The target is a carrier domain-containing protein from Planctomycetota.

Target sequence: MSNQVIDASTILSWLQNRISQELGCTVDEVDFDQPLDLLGLDSVSLLWIAGELAEWLKIEITTSMVFEDTSLPVLSQKTYALYVASNSAT

Starting nanobody, numbered sequentially along the chain: DVQLVESGGGVVQPGGSLRLSCVASGYVSSIILIGWYRQAPGKEREKVAHITSGGSTKYADSAKGRFTISRDESKNTVYLQMNSLRPEDTAAYYCRALRSDTLISYWGQGTLVTVSS

Modelled complex:
Amino acid sequence: MSNQVIDASTILSWLQNRISQELGCTVDEVDFDQPLDLLGLDSVSLLWIAGELAEWLKIEITTSMVFEDTSLPVLSQKTYALYVASNSAT
Amino acid sequence: DVQLVESGGGVVQPGGSLRLSCVASGYVSSIILIGWYRQAPGKEREKVAHITSGGSTKYADSAKGRFTISRDESKNTVYLQMNSLRPEDTAAYYCRALRSDTLISYWGQGTLVTVSS
Repeated sequence: MSNQVIDASTILSWLQNRISQELGCTVDEVDFDQPLDLLGLDSVSLLWIAGELAEWLKIEITTSMVFEDTSLPVLSQKTYALYVASNSAT
Repeated sequence: DVQLVESGGGVVQPGGSLRLSCVASGYVSSIILIGWYRQAPGKEREKVAHITSGGSTKYADSAKGRFTISRDESKNTVYLQMNSLRPEDTAAYYCRALRSDTLISYWGQGTLVTVSS
């Protein structure tokens, strides 16, 4: 009964933690407001992480969505929009 | 539509070596990444290593210098060579494949590695 509400901030936190683990640092050591390509994370690792995100939320994330001109907050908002659409449609 | 079967797990003494195999079958042409995850009892699943279709590799910090990921395209098989094994490497090891376009993950059933004297 106590369902956890997933929103854009929950997705952002998940992404921040997961990316920090991939970089081998703490969340506080990364400026997540800068563009994704400036975080030091290569594009292959980003796709790997996006696949985990898609699996967690049971949504479809495409390669093109990941590589749009984006920052982590923007990606989180786009991901949340897909999550809401997939759950409200059925 | 993609099946992954892991093998090569077992019991080994500290300092020993094991080679894990992951055989992929089915619709493998769209797979862009294959890699290994592990999950120790009571811990979260963690990435160990991956290899791209182009042959590029990346390792988690815990695996660097000790583990090597490689593949044999003729057999659709990815290997994880594990050397200098430690008790903390004890875990179930899972193969994961990531498909392009729509990012879909496929998982094997896992193979158990136990490092104990």

All structures and binding effects described here are computational predictions, with no experimental measurements behind them.

## Variant 1: Arg96, Thr102 and Leu103

Three substitutions in the binder's CDR3 loop, Arg96 to Lys, Thr102 to Ile and Leu103 to Gly, score far below the starting design. The model can no longer place the binder reliably.

Originally, Arg96 forms a salt bridge with the target's Glu52, Thr102 rests against its Glu60, and Leu103 packs against its Leu47, Ala50 and Ile61. Glycine removes that hydrophobic side chain entirely, a plausible cause, although the other substitutions may contribute.

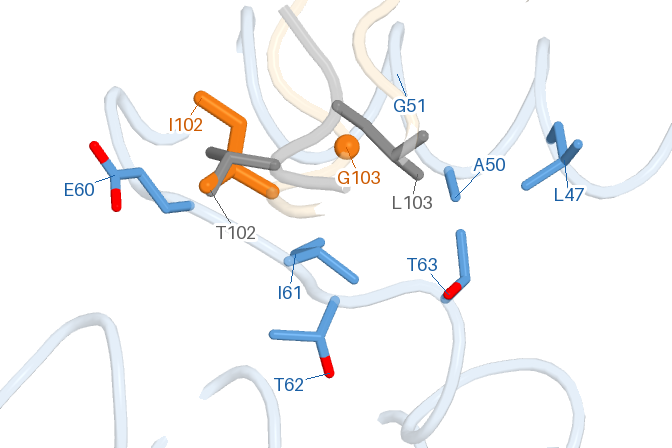
Leu103 to Gly and Thr102 to Ile near the target's Leu47, Glu60 and Ile61, with old side chains gray, new ones orange and target residues blue. Throughout, dashed lines are the polar contacts of just the one model drawn; some don't hold up in repeat predictions, and the text doesn't count them.

## Variant 2: Leu33, Leu103 and Ser105

With Leu33 to Phe, Leu103 to Phe and Ser105 to Lys, predicted affinity falls sharply, and no dependable binding arrangement emerges. In the starting design, Leu33 in CDR1 lies against the target's Val44 and Trp48, while Ser105 only grazes its Gly51 and Glu55. Both phenylalanines preserve hydrophobic character, but their rigid rings may not fit where leucine does.

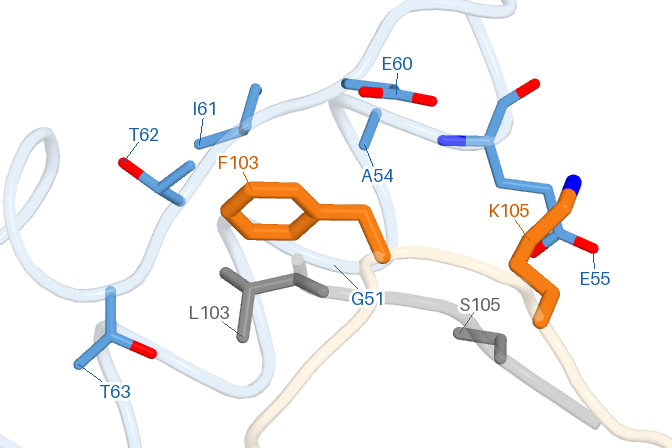
Leu103 to Phe and Ser105 to Lys, overlaid on the earlier design's pose beside the target's Gly51, Glu55 and Ile61.

## Variant 3: Leu98 and Ser100

Changing Leu98 to Thr and Ser100 to Gly puts the variant far below the starting design and leaves its placement uncertain. Leu98, in CDR3, normally covers the target's Leu47 and Trp48, whereas Ser100 hardly reaches its Thr63. A shorter, more polar threonine probably covers that greasy surface poorly, and glycine could loosen the loop.

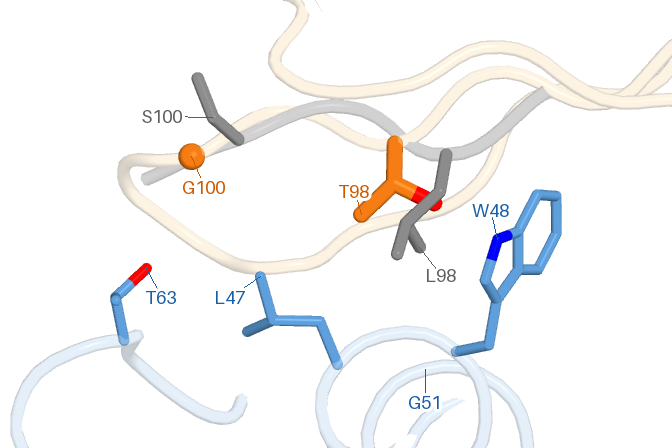
Leu98 to Thr and Ser100 to Gly with the target's Leu47, Trp48 and Thr63.

## Variant 4: Thr52 and Ser105

Thr52 to Asp in CDR2 and Ser105 to Phe in CDR3 together raise predicted affinity. Both are carried forward, making this the best design so far.

Asp52 touches the target's Val44, just as threonine did. The clearer change is Phe105, which replaces a marginal contact with packing against the target's Trp48, Gly51 and Glu52. Glycine leaves room on a helix surface for a flat ring, so this packing is a likely source of the gain. Meanwhile, the binder's Arg96 gains a salt bridge with the target's Glu55 and loses a hydrogen bond to its Trp48 backbone.

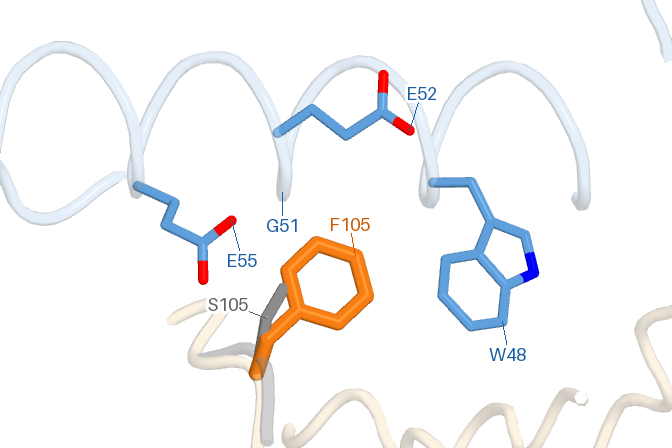
Ser105 to Phe beside the target's Trp48, Gly51, Glu52 and Glu55.

## Variant 5: Leu103 and Phe105

The next variant carries Leu103 to Trp and Phe105 to Ile, and it scores far below the best design so far. The prediction fails to settle on a complex. Leu103 had been nestled among the target's Leu47, Ala50, Gly51 and Ile61, with a backbone hydrogen bond to Ile61. Tryptophan may be too large for that space, while isoleucine lacks the broad face that Phe105 presents to the helix.

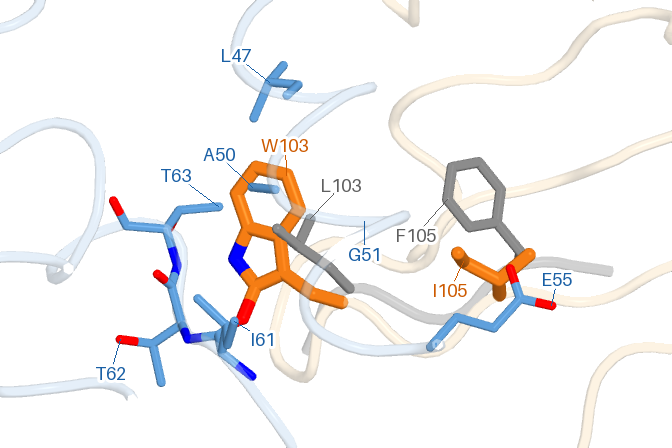
Leu103 to Trp and Phe105 to Ile near the target's Leu47, Ala50, Gly51 and Ile61.

## Variant 6: Gly35 and Asp101

Predicted affinity falls when Gly35 to Phe is paired with Asp101 to Ala, so neither is adopted here. Phe35, in CDR1, reaches the target's Trp48, where glycine made no lasting contact. Ala101, in CDR3, keeps the backbone-to-backbone hydrogen bond with the target's Thr63 but loses another hydrogen bond to that residue. With something gained and something lost, the contacts alone do not explain the decline.

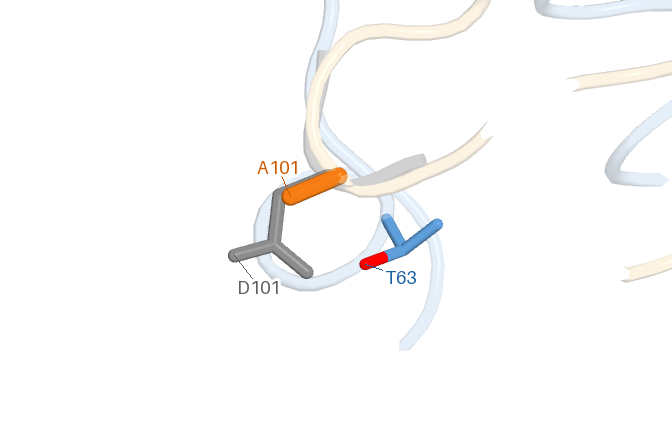
Asp101 to Ala next to the target's Thr63.

## Variant 7: Leu33 and Gly35

Gly35 to Phe returns, now with Leu33 to Ile, and the pair scores above the best design so far. Both substitutions are kept.

Phe35 again packs against the target's Trp48. Ile33 holds on to the target's Val44 but gives up Trp48, and the binder's Tyr37 also stops packing against that tryptophan. Perhaps isoleucine leaves the new ring more room. Since Phe35 now appears in both a gain and a loss, its value seems to depend on the accompanying substitution.

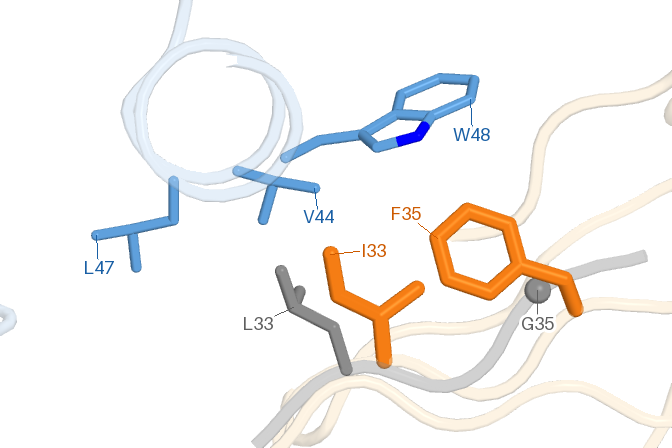
Leu33 to Ile and Gly35 to Phe with the target's Val44, Leu47 and Trp48.

## Variant 8: Ile33, Ile34 and Asp101

Combining Ile33 to Met, Ile34 to Met and Asp101 to Ala lifts predicted affinity again, and all three join the best design so far.

The long, flexible Met33 spans the target's Val44 and Trp48, and the binder's His50 and Leu98 also pick up packing against Trp48. Position 34 has no persistent target contact before or after. Ala101 again retains only the backbone-to-backbone hydrogen bond to the target's Thr63. Fuller enclosure of the tryptophan is a reasonable explanation, though no single substitution can take the credit.

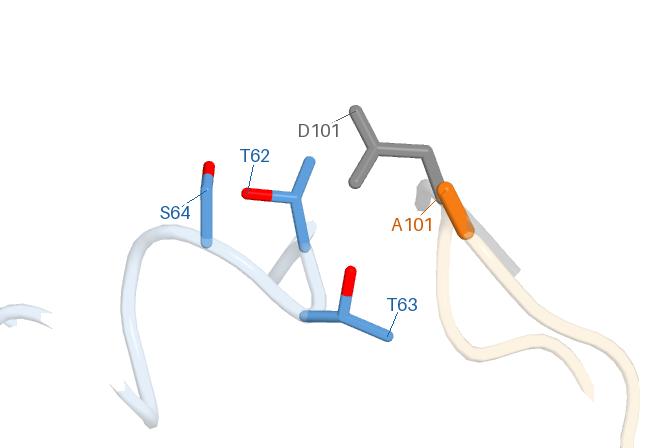
Asp101 to Ala alongside the target's Thr62, Thr63 and Ser64.

## Variant 9: Phe35 and Ser100

Phe35 to Ala with Ser100 to Lys scores below the best design so far. Ala35 still touches the target's Trp48, and Lys100, like serine, only brushes its Thr63. The binder's contacts around Trp48 reshuffle, with Tyr37 and Arg96 gaining packing while Lys47 and His50 lose it. A methyl group offers much less surface than a ring, which may account for the drop.

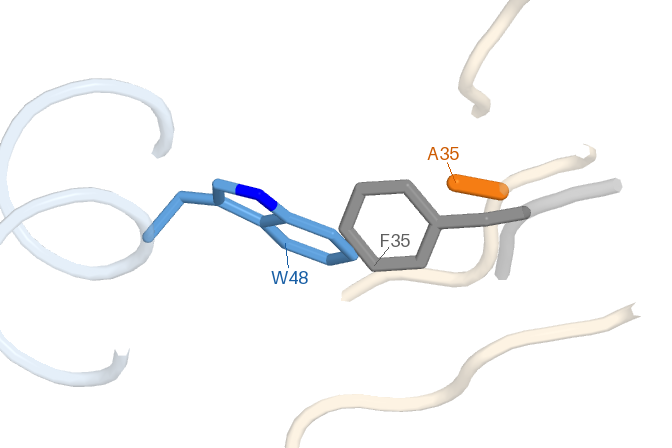
Phe35 to Ala beside the target's Trp48.

## Variant 10: Ala101 and Leu103

After Ala101 to Asp and Leu103 to Val, predicted affinity falls steeply and the binder has no well-defined position. Earlier designs accommodate Asp101, so suspicion rests more on valine. It is shorter than leucine and branches next to the backbone, and it may fail to reach the hydrophobic patch formed by the target's Leu47, Ala50 and Ile61.

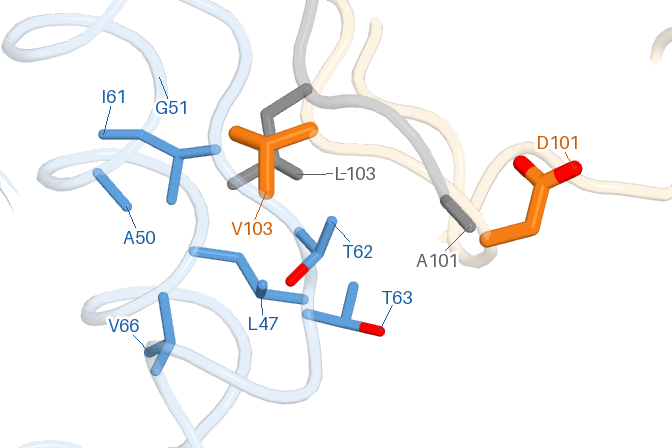
Leu103 to Val and Ala101 to Asp near the target's Leu47, Ala50, Ile61 and Thr63.

## Variant 11: Ser53 and Arg96

A variant with Ser53 to Thr and Arg96 to Asn lands far below the best design so far, without a trustworthy model of the complex. Ser53, in CDR2, had no regular contact with the target, but Arg96 was paired with the target's Glu55. Asparagine is short and neutral and cannot make that salt bridge, so it is the likelier cause.

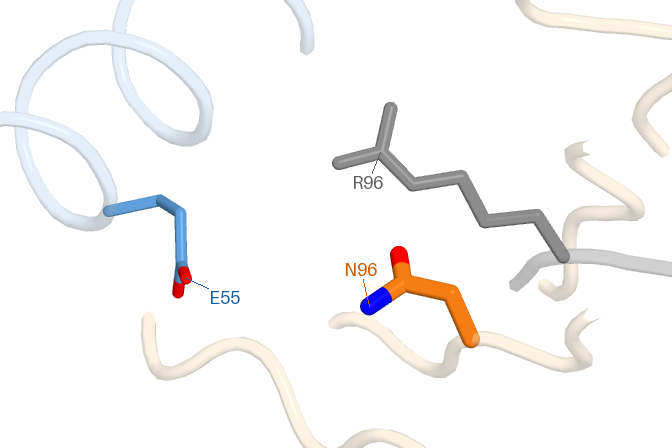
Arg96 to Asn with the target's Glu55.

## Variant 12: Lys58, Thr102 and Leu103

Lys58 to His, Thr102 to Leu and Leu103 to Met bring a large fall in predicted affinity. Where the binder sits becomes unclear.

Lys58, in CDR2, had formed a salt bridge with the target's Glu22, which a mostly neutral histidine is unlikely to sustain. Leu102 puts a purely hydrophobic group where threonine met the target's Glu60, and Met103 reshapes a well-packed side chain. These possible costs cannot be separated.

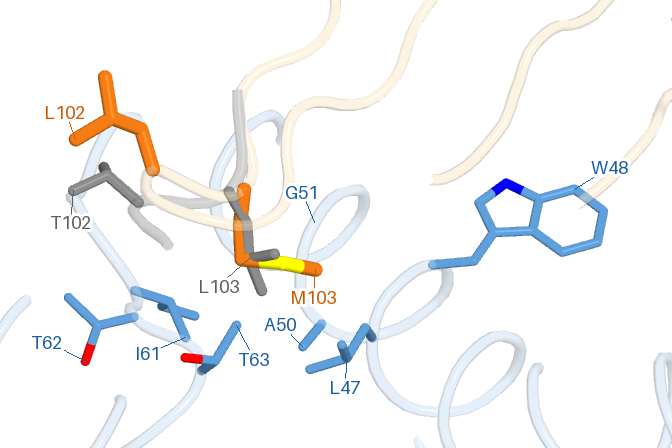
Leu103 to Met and Thr102 to Leu, superimposed on the earlier design's pose near the target's Leu47, Ala50 and Ile61.

## Variant 13: Met33 and Ala101

Substituting Met33 to Asp and Ala101 to Ile scores far below the best design so far, and the model finds no convincing fit. Aspartate brings a charge to the spot where methionine covered the target's Val44 and Trp48, and burying it there would probably be costly. The branched Ile101 might also disturb the backbone hydrogen bond to the target's Thr63.

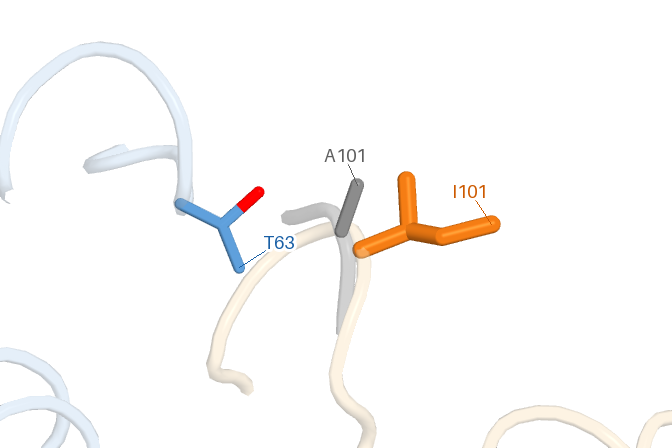
Ala101 to Ile, laid onto the earlier design's pose beside the target's Thr63.

## Variant 14: Thr102 and Phe105

Predicted affinity drops a long way with Thr102 to Val and Phe105 to Lys, and the predicted arrangement becomes unreliable. Phe105 had stretched across the target's Trp48, Gly51, Glu52 and Glu55. Lysine might seem suited to those glutamates, but the result suggests that a ring's packing matters more here. Valine also removes threonine's hydroxyl near the target's Glu60, which could add to the loss.

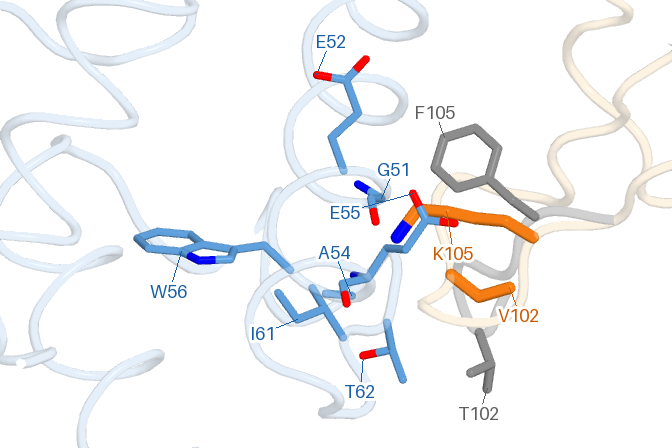
Phe105 to Lys and Thr102 to Val, placed on the earlier design's pose near the target's Gly51, Glu52 and Glu55.

## Variant 15: Ile32, Met33 and Ser100

Together, Ile32 to Val, Met33 to Pro and Ser100 to Thr score far below the best design so far. No clear binding mode survives. In CDR1, Ile32 had packed against the target's Leu47, and Met33 against its Val44 and Trp48. Both replacements have less reach, and proline may distort the backbone as well. Ser100 had little contact to lose.

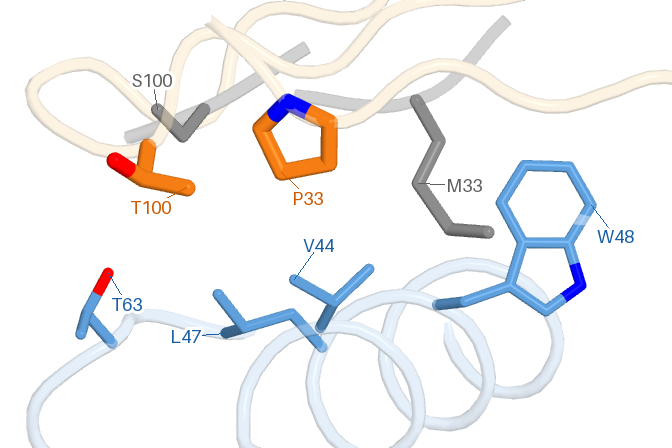
Met33 to Pro and Ser100 to Thr with the target's Val44, Leu47, Trp48 and Thr63.

## Variant 16: Arg96, Ser100 and Ala101

With Arg96 to Lys, Ser100 to Val and Ala101 to Lys, predicted affinity falls markedly. Val100 still only skims the target's Thr63, and Lys101 keeps the backbone hydrogen bond to it and adds another. Lys96, however, loses the salt bridge to the target's Glu55 and makes no stable contact in its place. Positive charge alone appears insufficient, perhaps because arginine's reach and broad guanidinium group are needed.

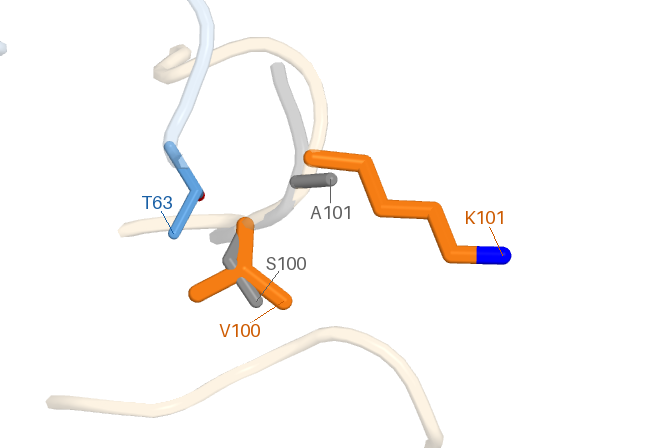
Ala101 to Lys and Ser100 to Val next to the target's Thr63.

## Variant 17: Leu98 and Ala101

Leu98 to Val plus Ala101 to Asp scores far below the best design so far, with the binder's position unresolved. Leu98 had rested on the target's Trp48, and valine may be too short to do so, echoing the result with threonine. Aspartate is tolerated at position 101 in earlier designs, though it may fit less well in this one.

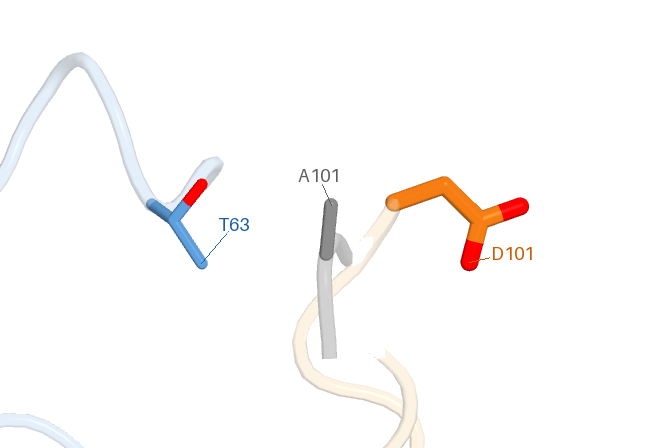
Ala101 to Asp beside the target's Thr63.

## The final design

The best design overall is variant 8, which scores far above the starting nanobody and has a moderately confident predicted interface. Its net substitutions are Leu33 to Met, Ile34 to Met, Gly35 to Phe, Thr52 to Asp, Asp101 to Ala and Ser105 to Phe.

Final sequence: DVQLVESGGGVVQPGGSLRLSCVASGYVSSIIMMFWYRQAPGKEREKVAHIDSGGSTKYADSAKGRFTISRDESKNTVYLQMNSLRPEDTAAYYCRALRSATLIFYWGQGTLVTVSS

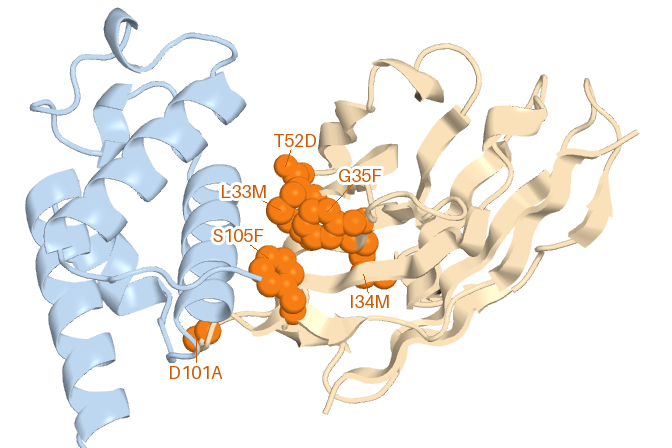
The final complex, with the target pale blue, the binder pale orange and side chains that differ from the start as orange spheres.

## What this target wants from a binder

The predictions favor hydrophobic coverage of the target's helix around Trp48. The binder's Met33, Phe35, Leu98 and Phe105 surround that tryptophan, helped by Lys47 and His50. Beside them, Leu103 fills the patch at the target's Leu47, Ala50, Gly51 and Ile61. Every variant that replaces this leucine scores far lower, though always with other substitutions present.

Among polar contacts, the predictions favor keeping the binder's Arg96 and Lys58 opposite the target's Glu55 and Glu22. They also favor a CDR3 whose backbone hydrogen-bonds to the target's Ile61 and Thr63, with threonine between those contacts at position 102. The binder's Asp52 is less clearly useful, since it is never tested alone and lies near the target's like-charged Asp42.

The changes to avoid, on this computed evidence, are charge or proline at binder position 33, shorter side chains at 35 and 98, replacing Arg96 or Leu103, and giving up the aromatic ring at 105.